# Tuning a nanobody against an acyl carrier protein

The target is an acyl carrier protein from Actinomycetes.

Target sequence: MQHTVLDPVRTRMDEIAAIAADLFCVTTEEIFAAESFVDDTDADSLLAIELLSRLEKRYGVTIPETSLIRIVNLRETYAVVAESAGW

Starting nanobody, numbered sequentially along the chain: QVQLVESGGGLVQPGRSLRLSCAASGYTISNSYLAWYRQAPGKQRELVASITIRGSTDYADSVKGRFTISRDNGKNTVYLQMNSLKPEDTAVYYCNVNYLKYWGQGTQVTVSS

Structure prediction before any mutation:
């Protein structure tokens, strides 16, 4: 059976949220709801660096360190990955 | 308050064209991911077309070569040009801004002889 991804944005956001939730020790619902990881979770710059590293490995991309400042919430994190991944 | 208003839907014969518009207010589309989704009765909502902040476009396989997404930043509006319409394109079409965050109410497209 051929699998068709009807909403790849939703699938990728769920995957990124799961990685962030695991790393920040929160739920995926909390990741989706956070306007700012720093303000709404206990995440700090070291966890943001680790998040980028895990995303690079998961998607086979290289994300510039200058993008770290943009790792502030789920949607901005998605945009950073998407730029490197060609999404 | 962000509002997205779709228009341009209607009833058309197979092989004809329609252009959908999604006018945004309360949000500037030039800084955002823009997408069109559609949902036919009894089916899951599916991504049809998207355009990134940088202008890169992507399309569902079922519409490639027939549909074109574009934007007019001056009018704060995103468009979907739909050519060579087929009965399988019958659905409610939804505008989506900022990676699933903001949605319009939808506009019906019906392709029938």
């Amino acid at each position: 059976m051929q699998h068709t991804v009807l909403d790849p944005v939703r699938t990728r956001m769920d995957e990124i949220a799961a990685i962030a939730a695991d790393l920040f020790c929160v739920t995926t619902e909390e990741i989706f709801a956070a306007e700012s990881f720093v303000d709404d979770t206990d995440a700090d710059s070291l966890l943001a660096i680790e998040l980028l590293s895990r995303l690079e490995k998961r998607y086979g991309v290289t994300i510039p360190e200058t993008s770290l400042i943009r790792i502030v919430n789920l949607r901005e994190t998605y945009a950073v990955v998407a730029e490197s991944a060609g999404w | 308050q962000v509002q997205l208003v779709e228009s341009g839907g209607g009833l058309v014969q197979p092989g004809r064209s329609l252009r959908l518009s999604c006018a945004a207010s309360g949000y500037t589309i030039s800084n955002s991911y823009l997408a069109w989704y559609r949902q036919a009765p009894g089916k899951q909502r599916e991504l049809v077309a998207s355009i990134t902040i940088r202008g890169s476009t992507d399309y569902a396989d079922s519409v490639k070569g027939r549909f074109t997404i574009s934007r007019d930043n001056g009018k704060n509006t995103v468009y979907l040009q739909m050519n060579s319409l087929k009965p399988e394109d019958t659905a409610v079409y939804y505008c989506n801004v900022n990676y699933l965050k903001y949605w319009g109410q939808g506009t019906q497209v019906t392709v029938s002889s």

All structures and binding changes here are computed predictions, not experimental observations.

## 1. N98Y and Y99I

Under the N98Y/Y99I mutant, interaction with the target is predicted to be strongly disfavoured. In the parent (the best design so far), both residues sit in CDR3 and make backbone hydrogen bonds to the target's Arg75. Tyr99 also packs against Val9, Arg75, Tyr78 and Ala79 on the target's helices. The mutant has no reliable docked position, perhaps from added bulk at 98, the lost ring at 99, or both.

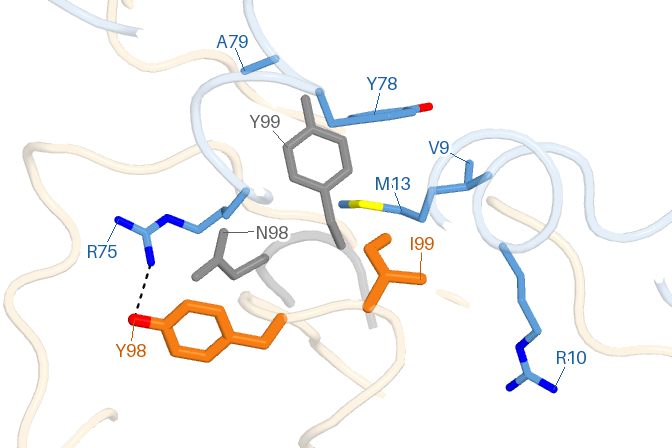
N98Y and Y99I near the target's Val9, Arg75 and Tyr78, with old side chains gray, new ones orange and target residues blue. Each close-up shows one of several predicted models, with close polar atoms joined by dashes; the discussion ignores those that don't recur across predictions.

## 2. N98G

Here's what N98G does to this binder: it lowers predicted affinity. The backbone hydrogen bond to the target's Arg75 gives way to a glancing contact. Glycine still has the backbone atoms for that bond, so its flexibility may be letting CDR3 slip out of shape.

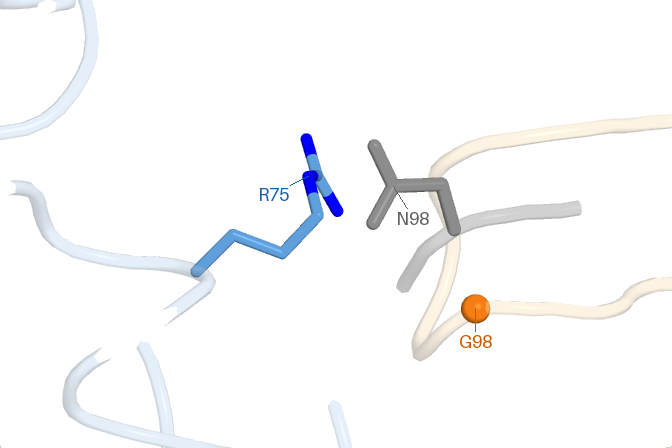
N98G beside the target's Arg75.

## 3. R54A, S56K and L100F

The binding outlook for R54A/S56K/L100F is likely positive. In CDR2, Ala54 gives up arginine's salt bridge to the target's Glu83, while Lys56 hydrogen-bonds to the backbone of the target's Gly86, where serine had no steady partner. In CDR3, Phe100 covers the target's Val9, Arg10 and Met13 as leucine did, but with a broader, flatter side chain.

The framework's Gln44, Glu46 and Leu47 let go of the target's Leu6, and Leu47 now packs on its Asp7. No single mutation can claim the gain, and all three pass into the new parent.

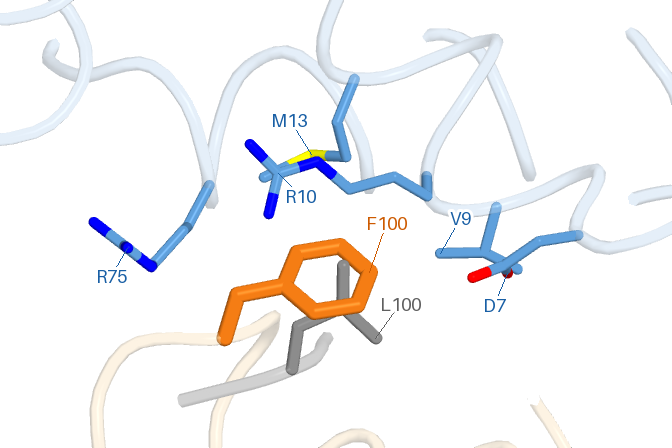
L100F with the target's Val9, Arg10 and Met13.

## 4. F100G

With F100G, the modelled interaction is heavily disfavoured. Removing the ring ends the packing on the target's Val9, Arg10 and Met13, and glycine only grazes its Arg75. The nanobody shifts and recovers its framework contacts with the target's Leu6, but these do not compensate. Hydrophobic bulk at 100 looks central to the interface.

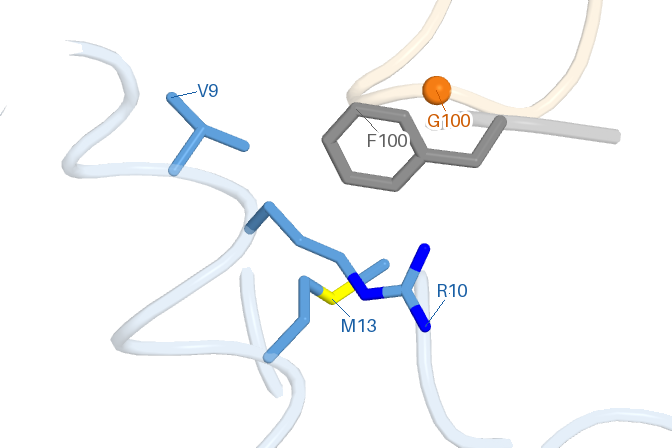
F100G opposite the target's Val9, Arg10 and Met13.

## 5. S32T

Here's what S32T does: it raises predicted affinity. Neither serine nor threonine at this CDR1 position touches the target steadily, but the binder's Thr52 now packs on the target's Trp87. The extra methyl group may act indirectly by settling the neighbouring loops. Thr32 joins the parent.

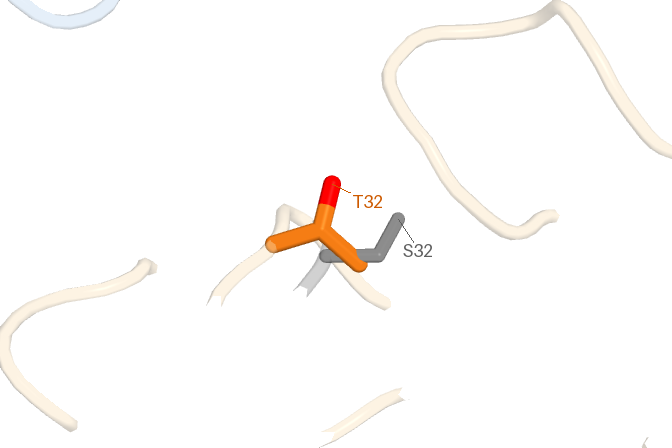
S32T, with no target residue close enough to draw.

## 6. T52S and Y99W

For T52S/Y99W, the binding outlook is likely positive. Ser52 in CDR2 only brushes the target's Trp87, where threonine packed. Trp99 keeps tyrosine's backbone hydrogen bond to the target's Arg75 and its packing on Met13, Arg75 and Tyr78, but loses Val9. The larger ring may fit this helical surface better, though the contacts show no obvious gain and the mutations are not separated. Both carry forward.

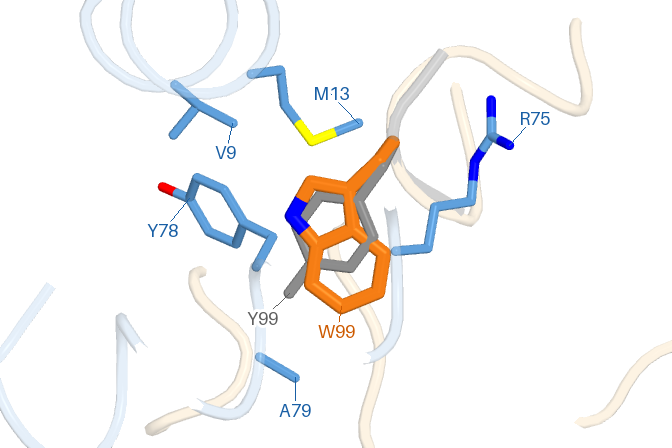
Y99W among the target's Met13, Arg75 and Tyr78.

## 7. Y33F and A54P

Under Y33F/A54P, interaction with the target is expected to be disfavoured. Phe33 in CDR1 packs on the target's Val9 just as tyrosine did. Pro54 loses alanine's faint touch on the target's Trp87, and the framework returns to the target's Leu6. The cost could come from the missing hydroxyl or from proline constraining CDR2.

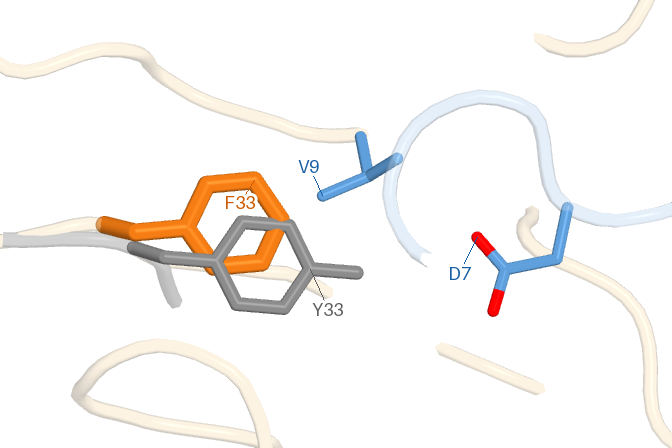
Y33F near the target's Asp7 and Val9.

## 8. I53Y

Here's what I53Y does to the nanobody: it sharply lowers predicted affinity. Ile53 in CDR2 only skims the target's Ala79, and with tyrosine there the model finds no convincing complex. A long, rigid ring may not fit beside the target's helix, or may distort the loop.

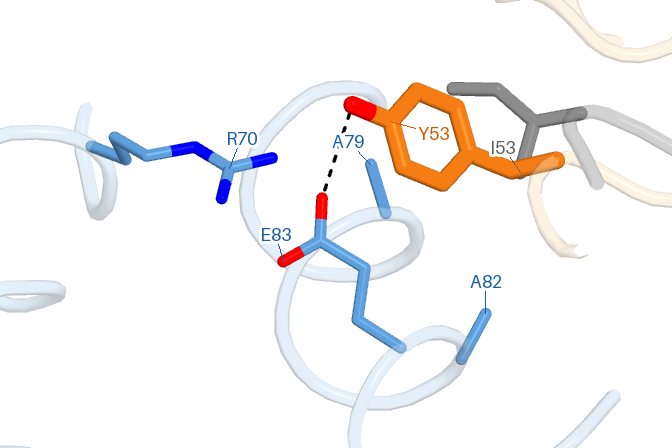
I53Y near the target's Ala79, Ala82 and Glu83.

## 9. Y33E, I53L and A54N

The predicted binding outlook for Y33E/I53L/A54N is strongly negative. The parent's Tyr33 packs on the target's Val9, while Ile53 and Ala54 lightly touch its Ala79 and Trp87. The mutant cannot be placed with confidence. A charge facing hydrophobic Val9 is a plausible culprit, but the CDR2 mutations may contribute.

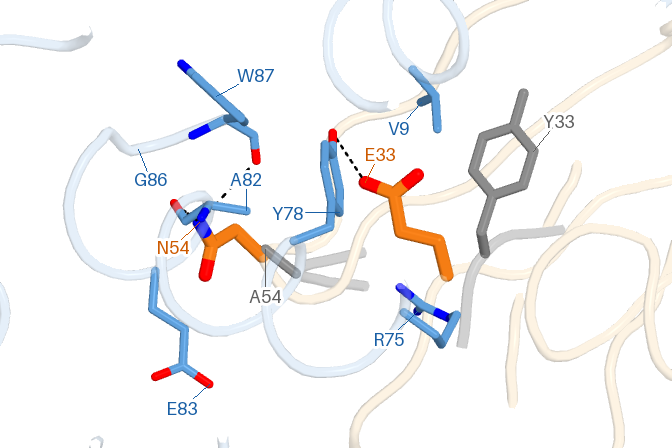
Y33E and A54N with the target's Val9, Tyr78 and Trp87.

## 10. Y33L, S52L and N98S

In the Y33L/S52L/N98S mutant, binding is predicted to be strongly disfavoured. It removes the ring over the target's Val9, adds bulk near its Trp87 and shortens the residue whose backbone bonds to its Arg75. No dependable pose emerges, and with all three CDRs altered, the cause stays open.

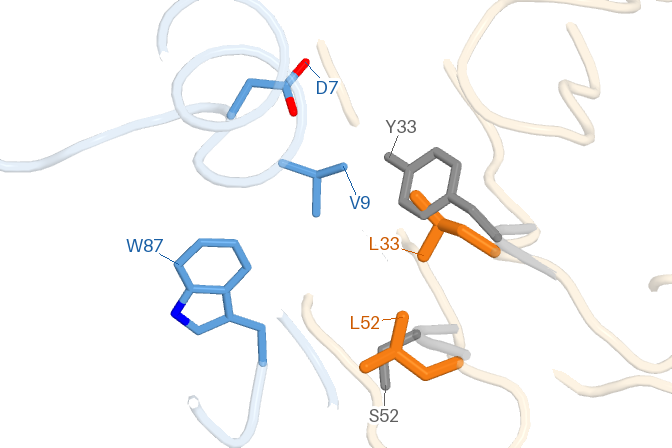
Y33L and S52L, laid onto the parent's pose, near the target's Asp7, Val9 and Trp87.

## 11. S52F

Here's what S52F does: it greatly reduces modelled affinity. Ser52 sits at the edge of the target's Trp87, and a phenyl ring might seem a natural stacking partner, yet the docking becomes uncertain. Serine and threonine are both accommodated here, which suggests room for only a small side chain.

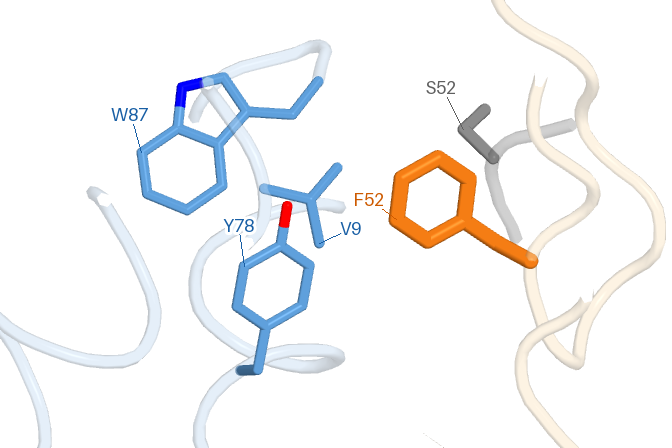
S52F near the target's Val9, Tyr78 and Trp87.

## 12. N98D and W99V

For N98D/W99V, the computed binding outlook is very negative. The parent's CDR3 grip on the target's Met13, Arg75 and Tyr78 gives way to no well-defined complex. Aspartate might be expected to suit Arg75, but Asn98 binds it through the backbone, so a charge need not help. Valine is also probably too short to replace tryptophan's packing. Either could be responsible.

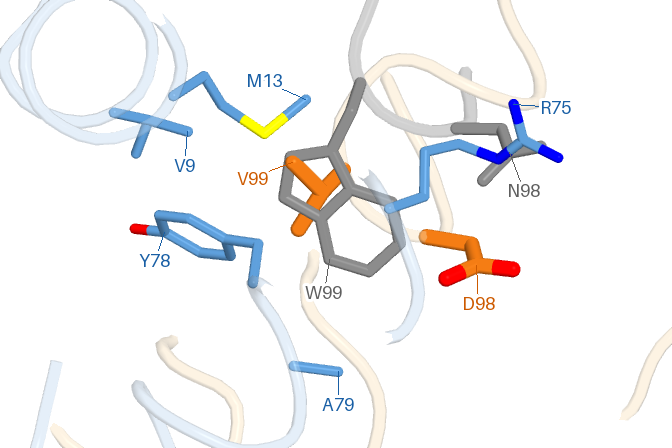
N98D and W99V facing the target's Met13, Arg75 and Tyr78.

## 13. I53F

With I53F, the predicted interaction is strongly disfavoured. Isoleucine's light contact with the target's Ala79 is again replaced by an unresolved pose. Phenylalanine behaves like tyrosine here, pointing to the ring's size or shape as the problem, rather than the hydroxyl.

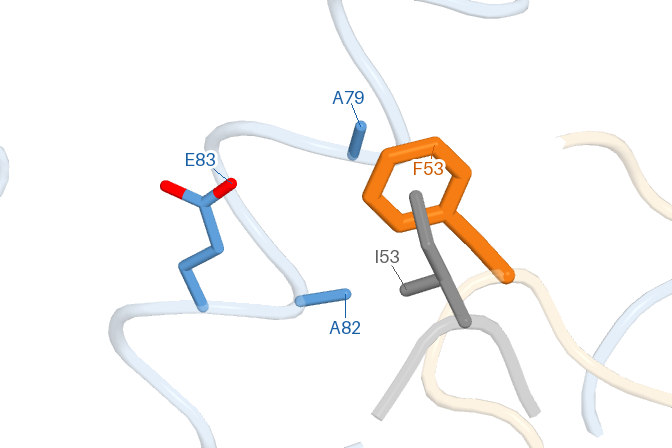
I53F beside the target's Ala79, Ala82 and Glu83.

## 14. W99Y and K101R

Here's what W99Y/K101R does to this binder: it lowers expected affinity. Tyr99 keeps tryptophan's contacts and regains the target's Val9. Arg101 in CDR3, like lysine, forms a salt bridge with the target's Glu35 and packs on its Arg75. The contacts do not explain the drop. It fits a preference for tryptophan at 99, but Arg101 could equally be the cause.

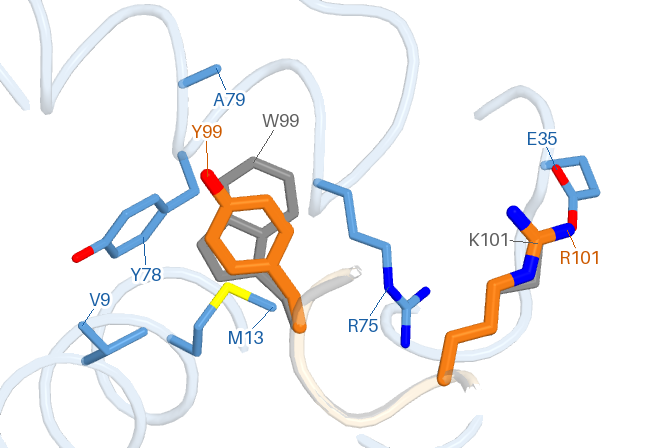
W99Y and K101R with the target's Glu35, Arg75 and Tyr78.

## 15. Y33M

The modelled binding outlook for Y33M is strongly negative. Tyrosine packs on the target's Val9, while methionine hardly reaches it. Since phenylalanine preserves that packing, a flat, rigid ring seems to matter more than hydrophobicity alone.

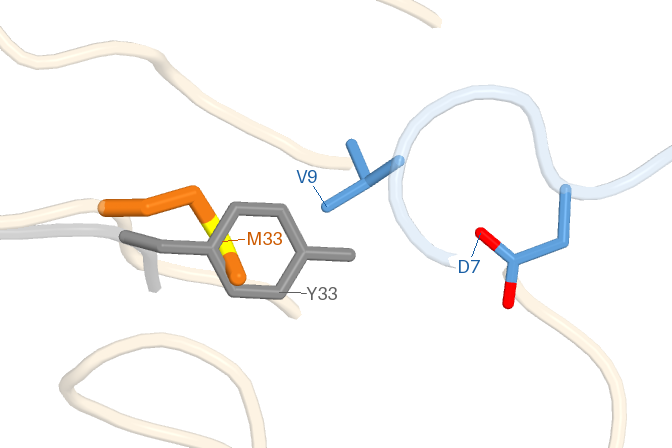
Y33M near the target's Asp7 and Val9.

## 16. S52L, W99F and F100W

Under S52L/W99F/F100W, interaction with the target is predicted to be heavily disfavoured. The large and small CDR3 rings trade places over the target's helices, leucine adds bulk near its Trp87, and no credible complex results. Crowding at 52 would echo S52F, so the ring swap cannot be judged separately.

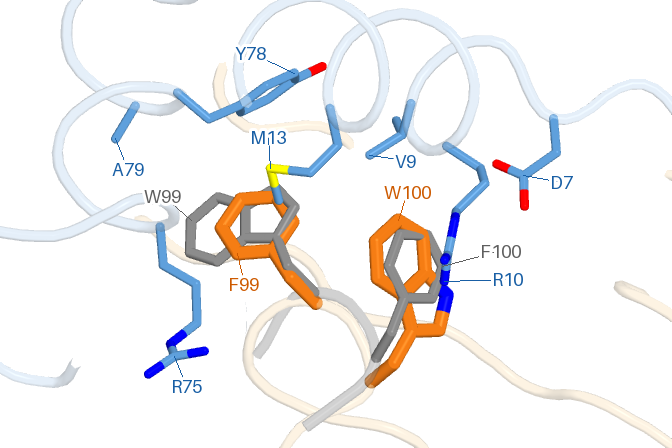
W99F and F100W against the target's Val9, Met13, Arg75 and Tyr78.

## The best design and what the target wants

Mutant 6 is the best overall, carrying S32T, T52S, R54A, S56K, Y99W and L100F. It has a confidently modelled interface and is predicted to bind far better than the starting nanobody.

Final sequence: QVQLVESGGGLVQPGRSLRLSCAASGYTISNTYLAWYRQAPGKQRELVASISIAGKTDYADSVKGRFTISRDNGKNTVYLQMNSLKPEDTAVYYCNVNWFKYWGQGTQVTVSS

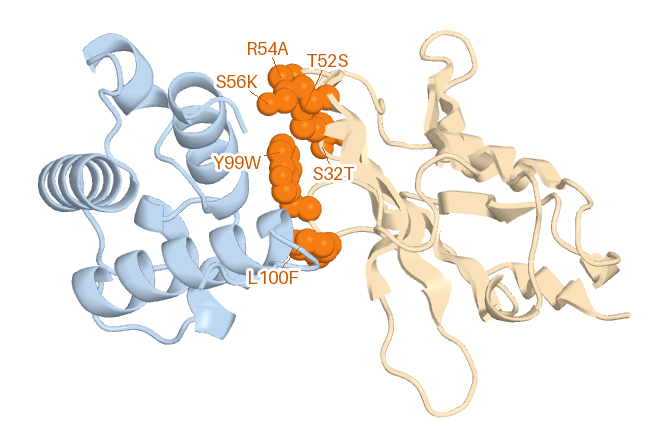
The final complex, with the target pale blue, the nanobody pale orange and side chains that differ from the start as orange spheres.

The predictions favour aromatic side chains over the target's helical patch: the binder's Tyr33 on Val9, Trp99 on Met13, Arg75 and Tyr78, and Phe100 on Val9, Arg10 and Met13. Single mutations support the importance of positions 33 and 100, while the case for tryptophan at 99 rests on combined changes.

Polar contacts surround this core. The binder's Asn98 and Trp99 make backbone hydrogen bonds to the target's Arg75, Lys101 pairs with its Glu35, and Lys56 reaches its Gly86 backbone. The framework's Tyr37 hydrogen-bonds to the target's Asp7, with Leu47 packing alongside. Threonine is favoured at binder position 32, apparently indirectly, and the target's Leu6 and Glu83 need not be engaged.

The predictions argue against glycine at binder positions 98 and 100, losing the ring at 33, bulk at 52 and aromatic rings at 53. Where CDR2 only grazes this target, the model favours a small side chain at 52 and keeping Ile53.